The target, an antibiotic biosynthesis monooxygenase family protein, poses a problem of mixed chemistry. Its site combines charged helical surfaces, a strand with backbone groups open to hydrogen bonding, and a patch of aromatic and aliphatic side chains. A binder has to cover nonpolar surface while making up for the water it strips from polar groups.

Target sequence: MFVAVYEFEVKPGFESDFQKYWLEFTKGIYRQCGSLGSRLHQVSEHFYVGYAQWPDRMTWNEAKNIELGEEYQSAGDAMRACLVRSNTRFEMEVVSDYLQQEEALLEDLSG

Starting minibinder, 66 residues: SEREEAIEILFEELRIAKKILKKVQNDPNMDPGLKKYLIALLKFIMEKLREAIKILSGGKFDDPRQ

This is the structural model for those sequences.
Amino acid sequence: MFVAVYEFEVKPGFESDFQKYWLEFTKGIYRQCGSLGSRLHQVSEHFYVGYAQWPDRMTWNEAKNIELGEEYQSAGDAMRACLVRSNTRFEMEVVSDYLQQEEALLEDLSG
Amino acid sequence: SEREEAIEILFEELRIAKKILKKVQNDPNMDPGLKKYLIALLKFIMEKLREAIKILSGGKFDDPRQ
Repeated sequence: MFVAVYEFEVKPGFESDFQKYWLEFTKGIYRQCGSLGSRLHQVSEHFYVGYAQWPDRMTWNEAKNIELGEEYQSAGDAMRACLVRSNTRFEMEVVSDYLQQEEALLEDLSG
Repeated sequence: SEREEAIEILFEELRIAKKILKKVQNDPNMDPGLKKYLIALLKFIMEKLREAIKILSGGKFDDPRQ
């Protein structure tokens, strides 16, 4: 499993719009590009971090070549208009995983 | 700066083009051949606006898909 971590610096006063458009854009990526989902985090008043899971690096790399549905593409345009800048901070492979699953771990006998 | 102002104008043009696209898509009285042509043209214009933003910003905005 591959993970990309993104940083976002948001224009003052555009935080609510950024969050809204980020969500619509991310839904498009999940639905149409093979993403395993994403989470947006607020670090400070104007700084956000996105955490995105993908099956592998190749699926992540090829996603930019996939034409999103127009409403999702337009959400991405509107999201970028809220930004001072954004960048990919980390590109990572998962080497161990002990996150809580949708169903709680039934047995953690090794503790 | 002049570059930052130009980028802002390009984003506004992109927003306006999307509004026009939605009006064309939602027009029940437009000739179907004309509608199809205009939708394709507006999508092409929007793609070129996105390219202009990417070039002028120097890659300031990474796509969260990559």

The starting binder meets the target through two helices and a C-terminal loop. All structures and outcomes here are computed, and no affinity is measured. Each design applies its replacements to the working design, the best binder so far.

## Design 1: F11Y

With F11Y, the binder is predicted to bind far better. In the first helix, F11 lies against target R80 and A81, while Y11 keeps only R80. The pose shifts: binder E8 trades its salt bridge with target K11 for one with R80, binder R15 pairs with target D77, and binder K18 leaves target E71. The gain may come from this rearrangement, since the new hydroxyl shows no hydrogen bond. F11Y enters the working design.

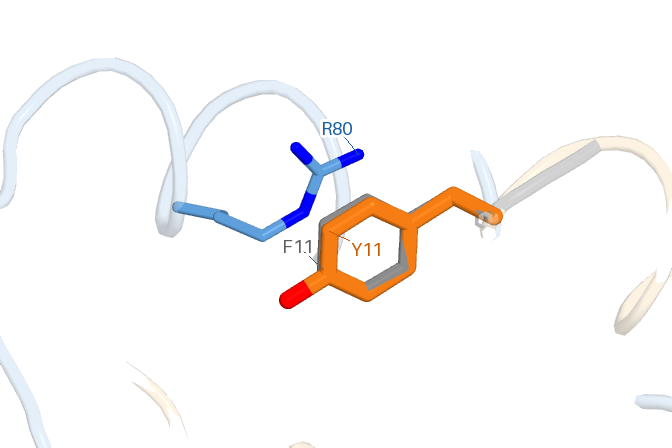
F11Y beside target R80, with the old binder laid onto the new pose, the old side chain gray, the new one orange and the target blue. These views use one predicted model apiece and draw its polar contacts as dashes; the text goes by what most predictions agree on, which may be fewer bonds.

## Design 2: K18R, F61E, R65F

Combining K18R, F61E and R65F makes predicted binding far worse, and no reliable pose emerges. Beforehand, binder K18 touches target N65 and E67, F61 covers target R80 and L83 through R85, and R65 hydrogen-bonds to the target backbone at A63 and I66. Disturbing any of these could be responsible.

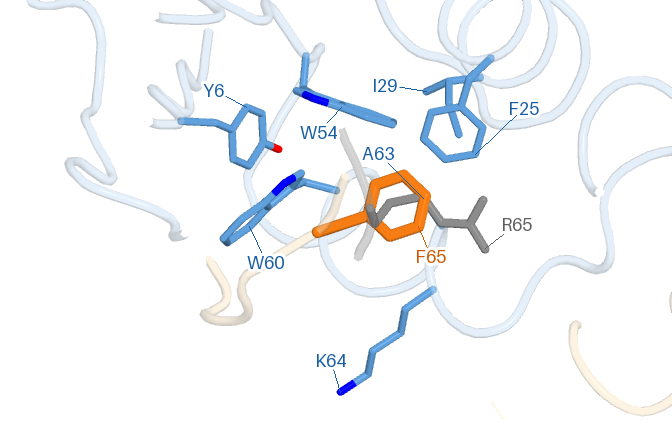
R65F among target Y6, F25, I29, A63 and K64.

## Design 3: L21I, K60R, D62A

The design carrying L21I, K60R and D62A is predicted to bind worse. I21 loses the leucine's contact with target N65, while R60 preserves the lysine's contacts. A62 gains a backbone hydrogen bond with target S86 but gives up the aspartate's bond to the T88 backbone. Either loss may contribute.

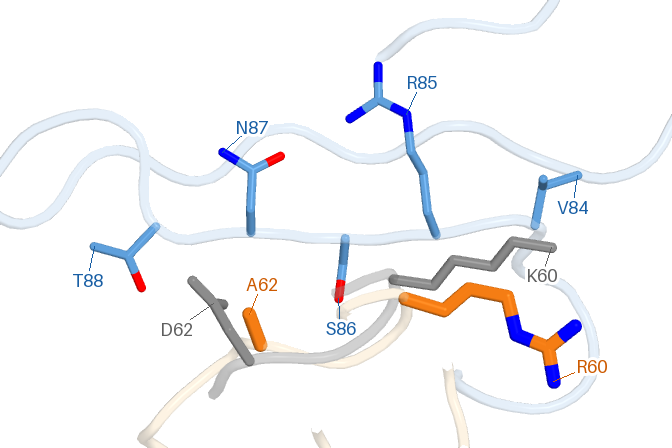
D62A and K60R along target V84 through T88.

## Design 4: K18R

K18R alone is predicted to bind far worse. The lysine rests against target N65 and E67, and with arginine the binder cannot be placed reliably. The charge is unchanged, so the broader guanidinium group may fit poorly. This replacement would suffice to explain design 2, though it does not clear the others made there.

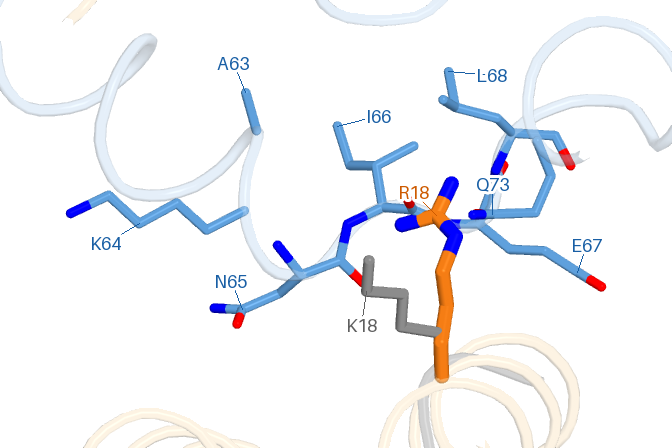
K18R laid onto the earlier pose, near target N65, I66 and E67.

## Design 5: Y11M

Predicted binding is worse with Y11M. Methionine still touches target R80, but the salt bridge from binder E8 to R80 disappears. That bridge is also absent with phenylalanine, suggesting that tyrosine helps hold the charged pair together.

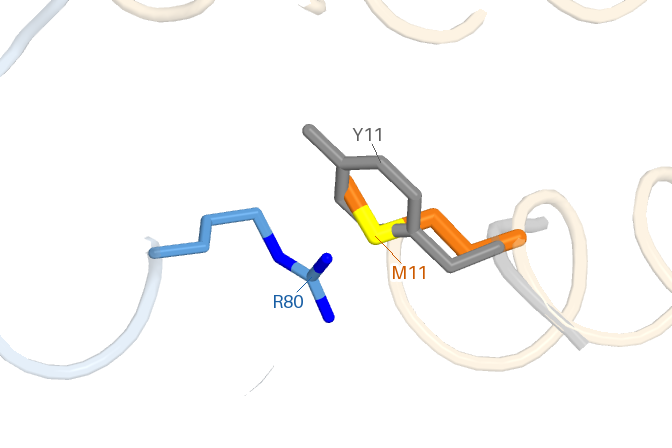
Y11M next to target R80.

## Design 6: K43Y, M46N, R65Y

Together, K43Y, M46N and R65Y leave predicted binding about the same. Y43 turns a salt bridge with target E62 into a hydrogen bond, and N46 hydrogen-bonds to target N65, which methionine only leans on. Y65 exchanges the arginine's hydrogen bonds for nonpolar contact with target Y6, F8 and F25, retaining I29. Gains and losses may cancel, and none of these replacements is kept.

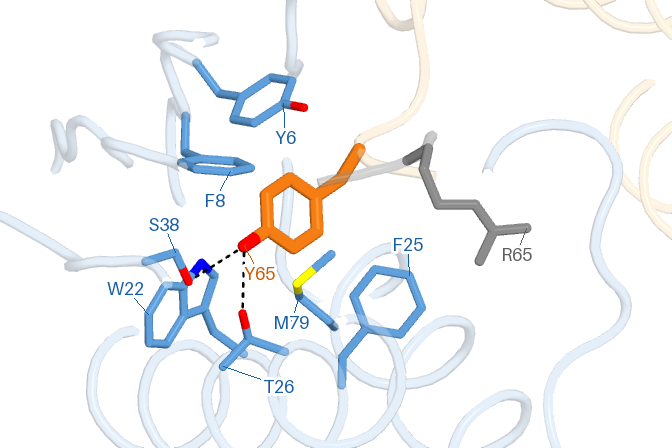
R65Y among target Y6, F8, F25 and M79.

## Design 7: K18S

The K18S design is predicted to bind far worse. No dependable pose is found, and serine is probably too short to reach target N65 and E67. Taken with arginine, this suggests a need for lysine's particular combination of reach, slimness and charge.

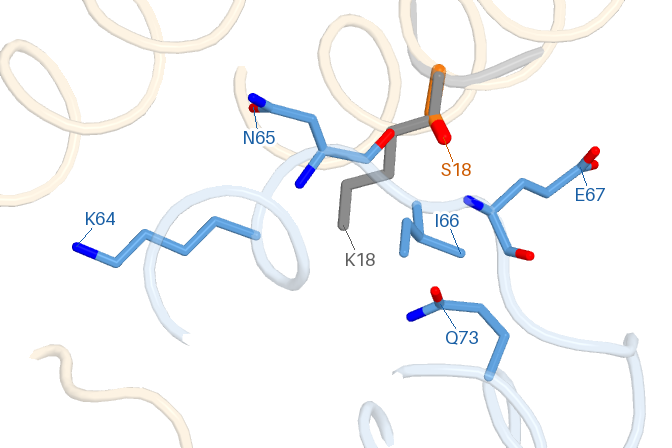
K18S laid onto the earlier pose, facing target N65, I66 and E67.

## Design 8: D62H

D62H gives far worse predicted binding. The aspartate sits against target N87 and hydrogen-bonds to the T88 backbone, whereas the histidine variant has no settled placement. A compact carboxylate plausibly suits this strand better than a ring, consistent with alanine losing the same bond.

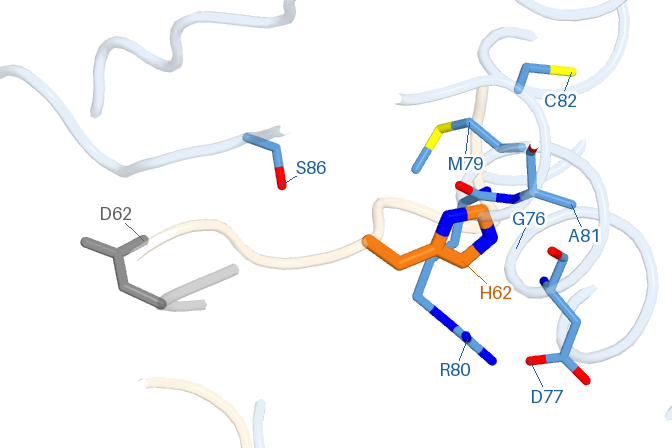
D62H laid onto the earlier pose, near target M79, R80 and S86.

## Design 9: Y11F, M46I, K60E

With Y11F, M46I and K60E, the binder is predicted to bind far worse, and its pose is uncertain. The original residues touch target R80, N65 and R85, respectively. Y11F undoes the large gain of design 1 and could account for the drop, leaving the other replacements unjudged.

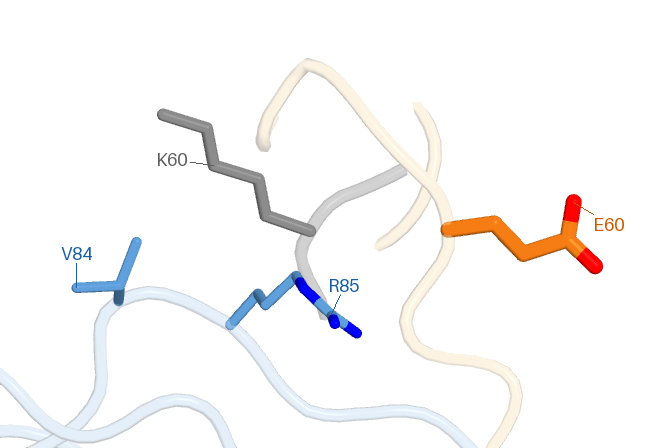
K60E laid onto the earlier pose, beside target V84 and R85.

## Design 10: F61W

F61W is predicted to bind far worse. In the binder's loop, phenylalanine fits against target R80, L83, V84 and R85, spanning helix and strand. Tryptophan yields no trustworthy pose, perhaps because its fused rings are too large for that space.

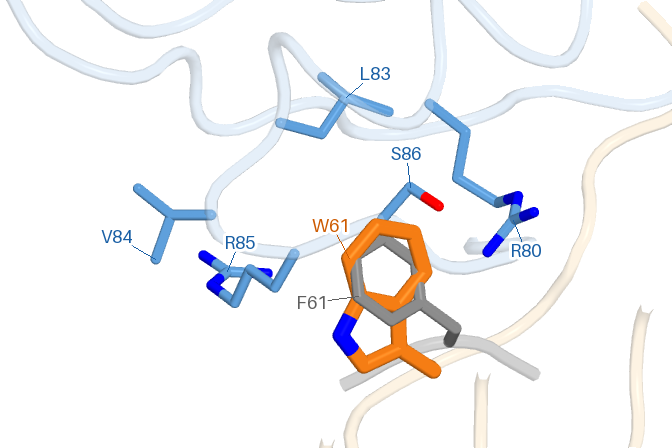
F61W against target R80 and L83 through S86.

## Design 11: E8Q, R15Y, F61W

Predicted binding is far worse for E8Q, R15Y and F61W together. The first two remove charges that pair with target R80 and D77, and no clear pose remains. Because F61W is so damaging alone, this says little about the worth of those salt bridges.

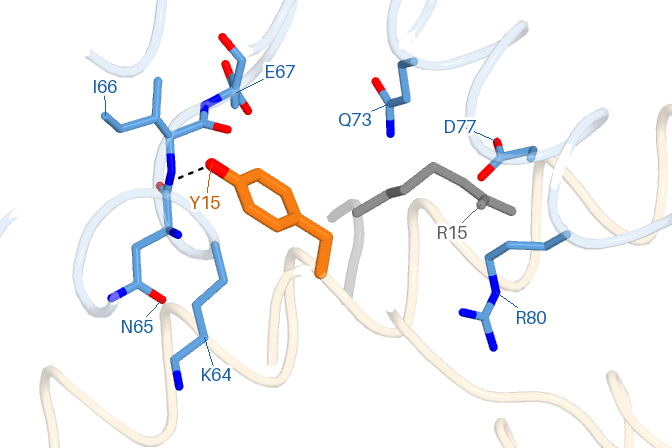
R15Y near target Q73, D77 and R80.

## Design 12: F61Y

The F61Y design is predicted to bind about as well as the working design. Of the phenylalanine's partners, tyrosine retains only target R80, while binder K18 picks up target I66. A six-membered aromatic ring seems acceptable with or without a hydroxyl. F61 stays.

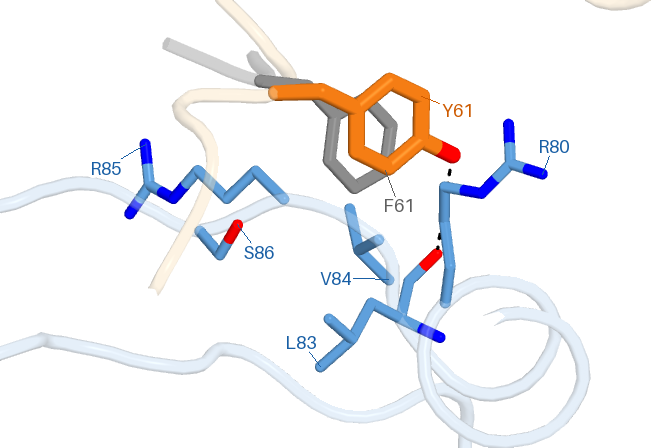
F61Y beside target R80 and L83 through S86.

## Design 13: F61H

F61H makes predicted binding far worse, with no reliable placement. Histidine is smaller and more polar than phenylalanine, and may cover target L83, V84 and the neighboring arginine stems poorly. Aromatic character alone appears insufficient.

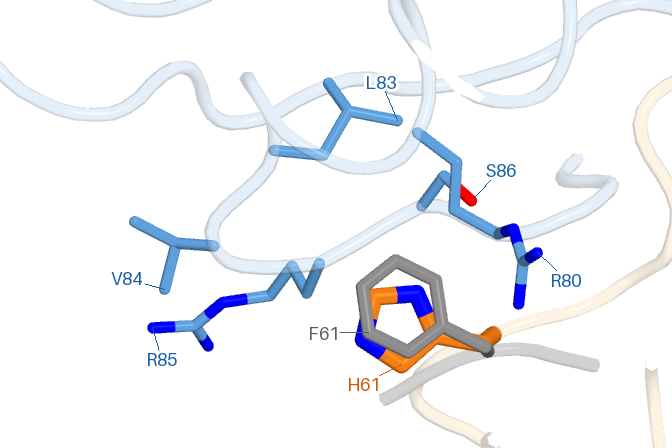
F61H with target R80 and L83 through S86.

## Design 14: Y11K, K48I, Q66F

The combination of Y11K, K48I and Q66F is predicted to bind worse. Binder K11 loses contact with target R80, possibly through charge repulsion, and binder E8 loses its salt bridge. Position 48 makes no lasting contact either way. F66 extends beyond the glutamine's partner, target F25, to Y6, F8, M79 and S86, but any benefit seems outweighed.

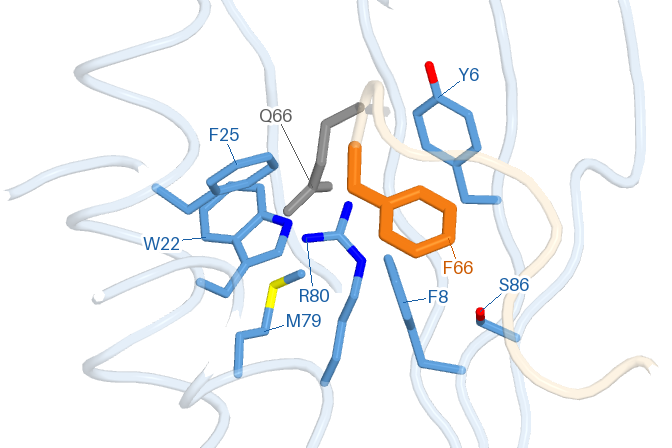
Q66F among target Y6, F8, F25, M79 and S86.

## Design 15: Y11K, R15Q, K19Q

With Y11K, R15Q and K19Q, the design is predicted to bind far worse. It loses the ring against target R80 and the charges that pair with target D77 and E67, and its pose is unresolved. The first helix probably loses its hold, though each replacement's share is unknown.

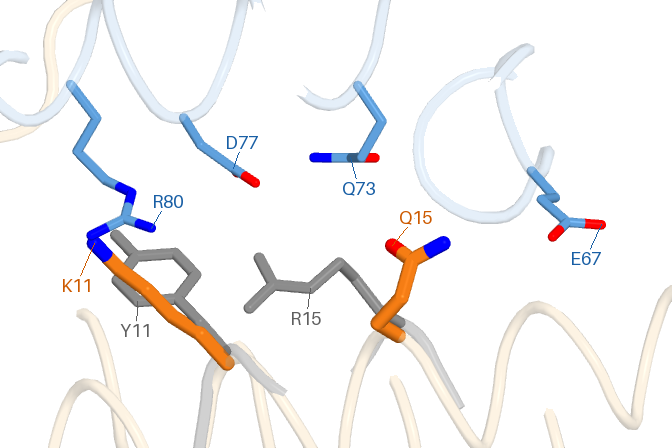
R15Q and Y11K laid onto the earlier pose, near target E67, Q73, D77 and R80.

## Design 16: N26E, R65I, Q66N

The design with N26E, R65I and Q66N is predicted to bind better. I65 gives up the arginine's hydrogen bonds and settles against target F25 and M79. Q66 had rested on F25, while N66 only grazes that region, and position 26 has no stable contact before or after. Binder G59 gains a backbone hydrogen bond to target N87. Nonpolar burial by isoleucine is a plausible cause, but no variant isolates it. All three replacements are kept.

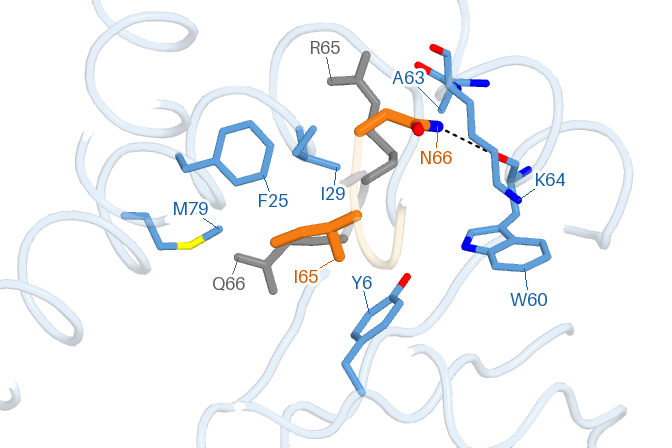
R65I and Q66N among target F25, I29, K64 and M79.

## What the target wants

Design 16 is the best overall. It carries F11Y, N26E, R65I and Q66N, has a confidently modelled interface, and is predicted to bind far better than the start.

Final sequence: SEREEAIEILYEELRIAKKILKKVQEDPNMDPGLKKYLIALLKFIMEKLREAIKILSGGKFDDPIN

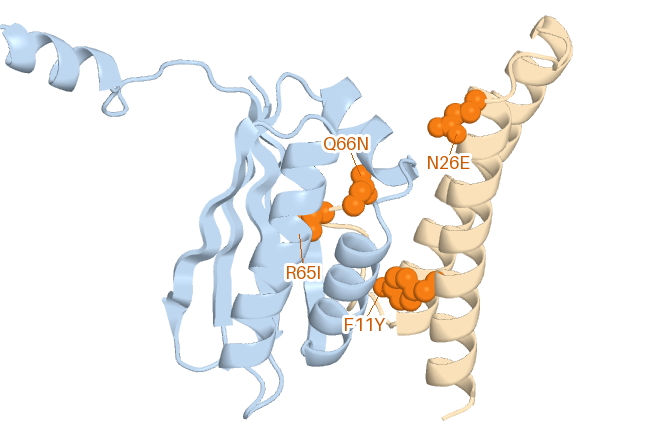
The final complex, with the target pale blue, the binder pale orange and side chains that differ from the start as orange spheres.

On the binder's first helix, the predictions favor tyrosine at 11 against target R80 and lysine at 18 along target N65 through E67. Around them, binder E8, R15 and K19 form salt bridges with target R80, D77 and E67, respectively, though none is tested alone. The second helix meets target E62, K64 and N65, and tolerates replacements at 43 and 46 in one combination.

In the binder's loop, the predictions favor phenylalanine or tyrosine at 61 and aspartate at 62, with the backbones of 60 and 62 pairing with target S86. Isoleucine at 65 appears to suit target F25 and M79, although its support comes from a combined change.

The predictions argue against phenylalanine or methionine at 11, and probably lysine too. They also disfavor arginine or serine at 18, tryptophan or histidine at 61, and histidine at 62. Size and shape seem to matter alongside chemical class, since even a replacement that preserves charge or aromaticity can sharply weaken predicted binding.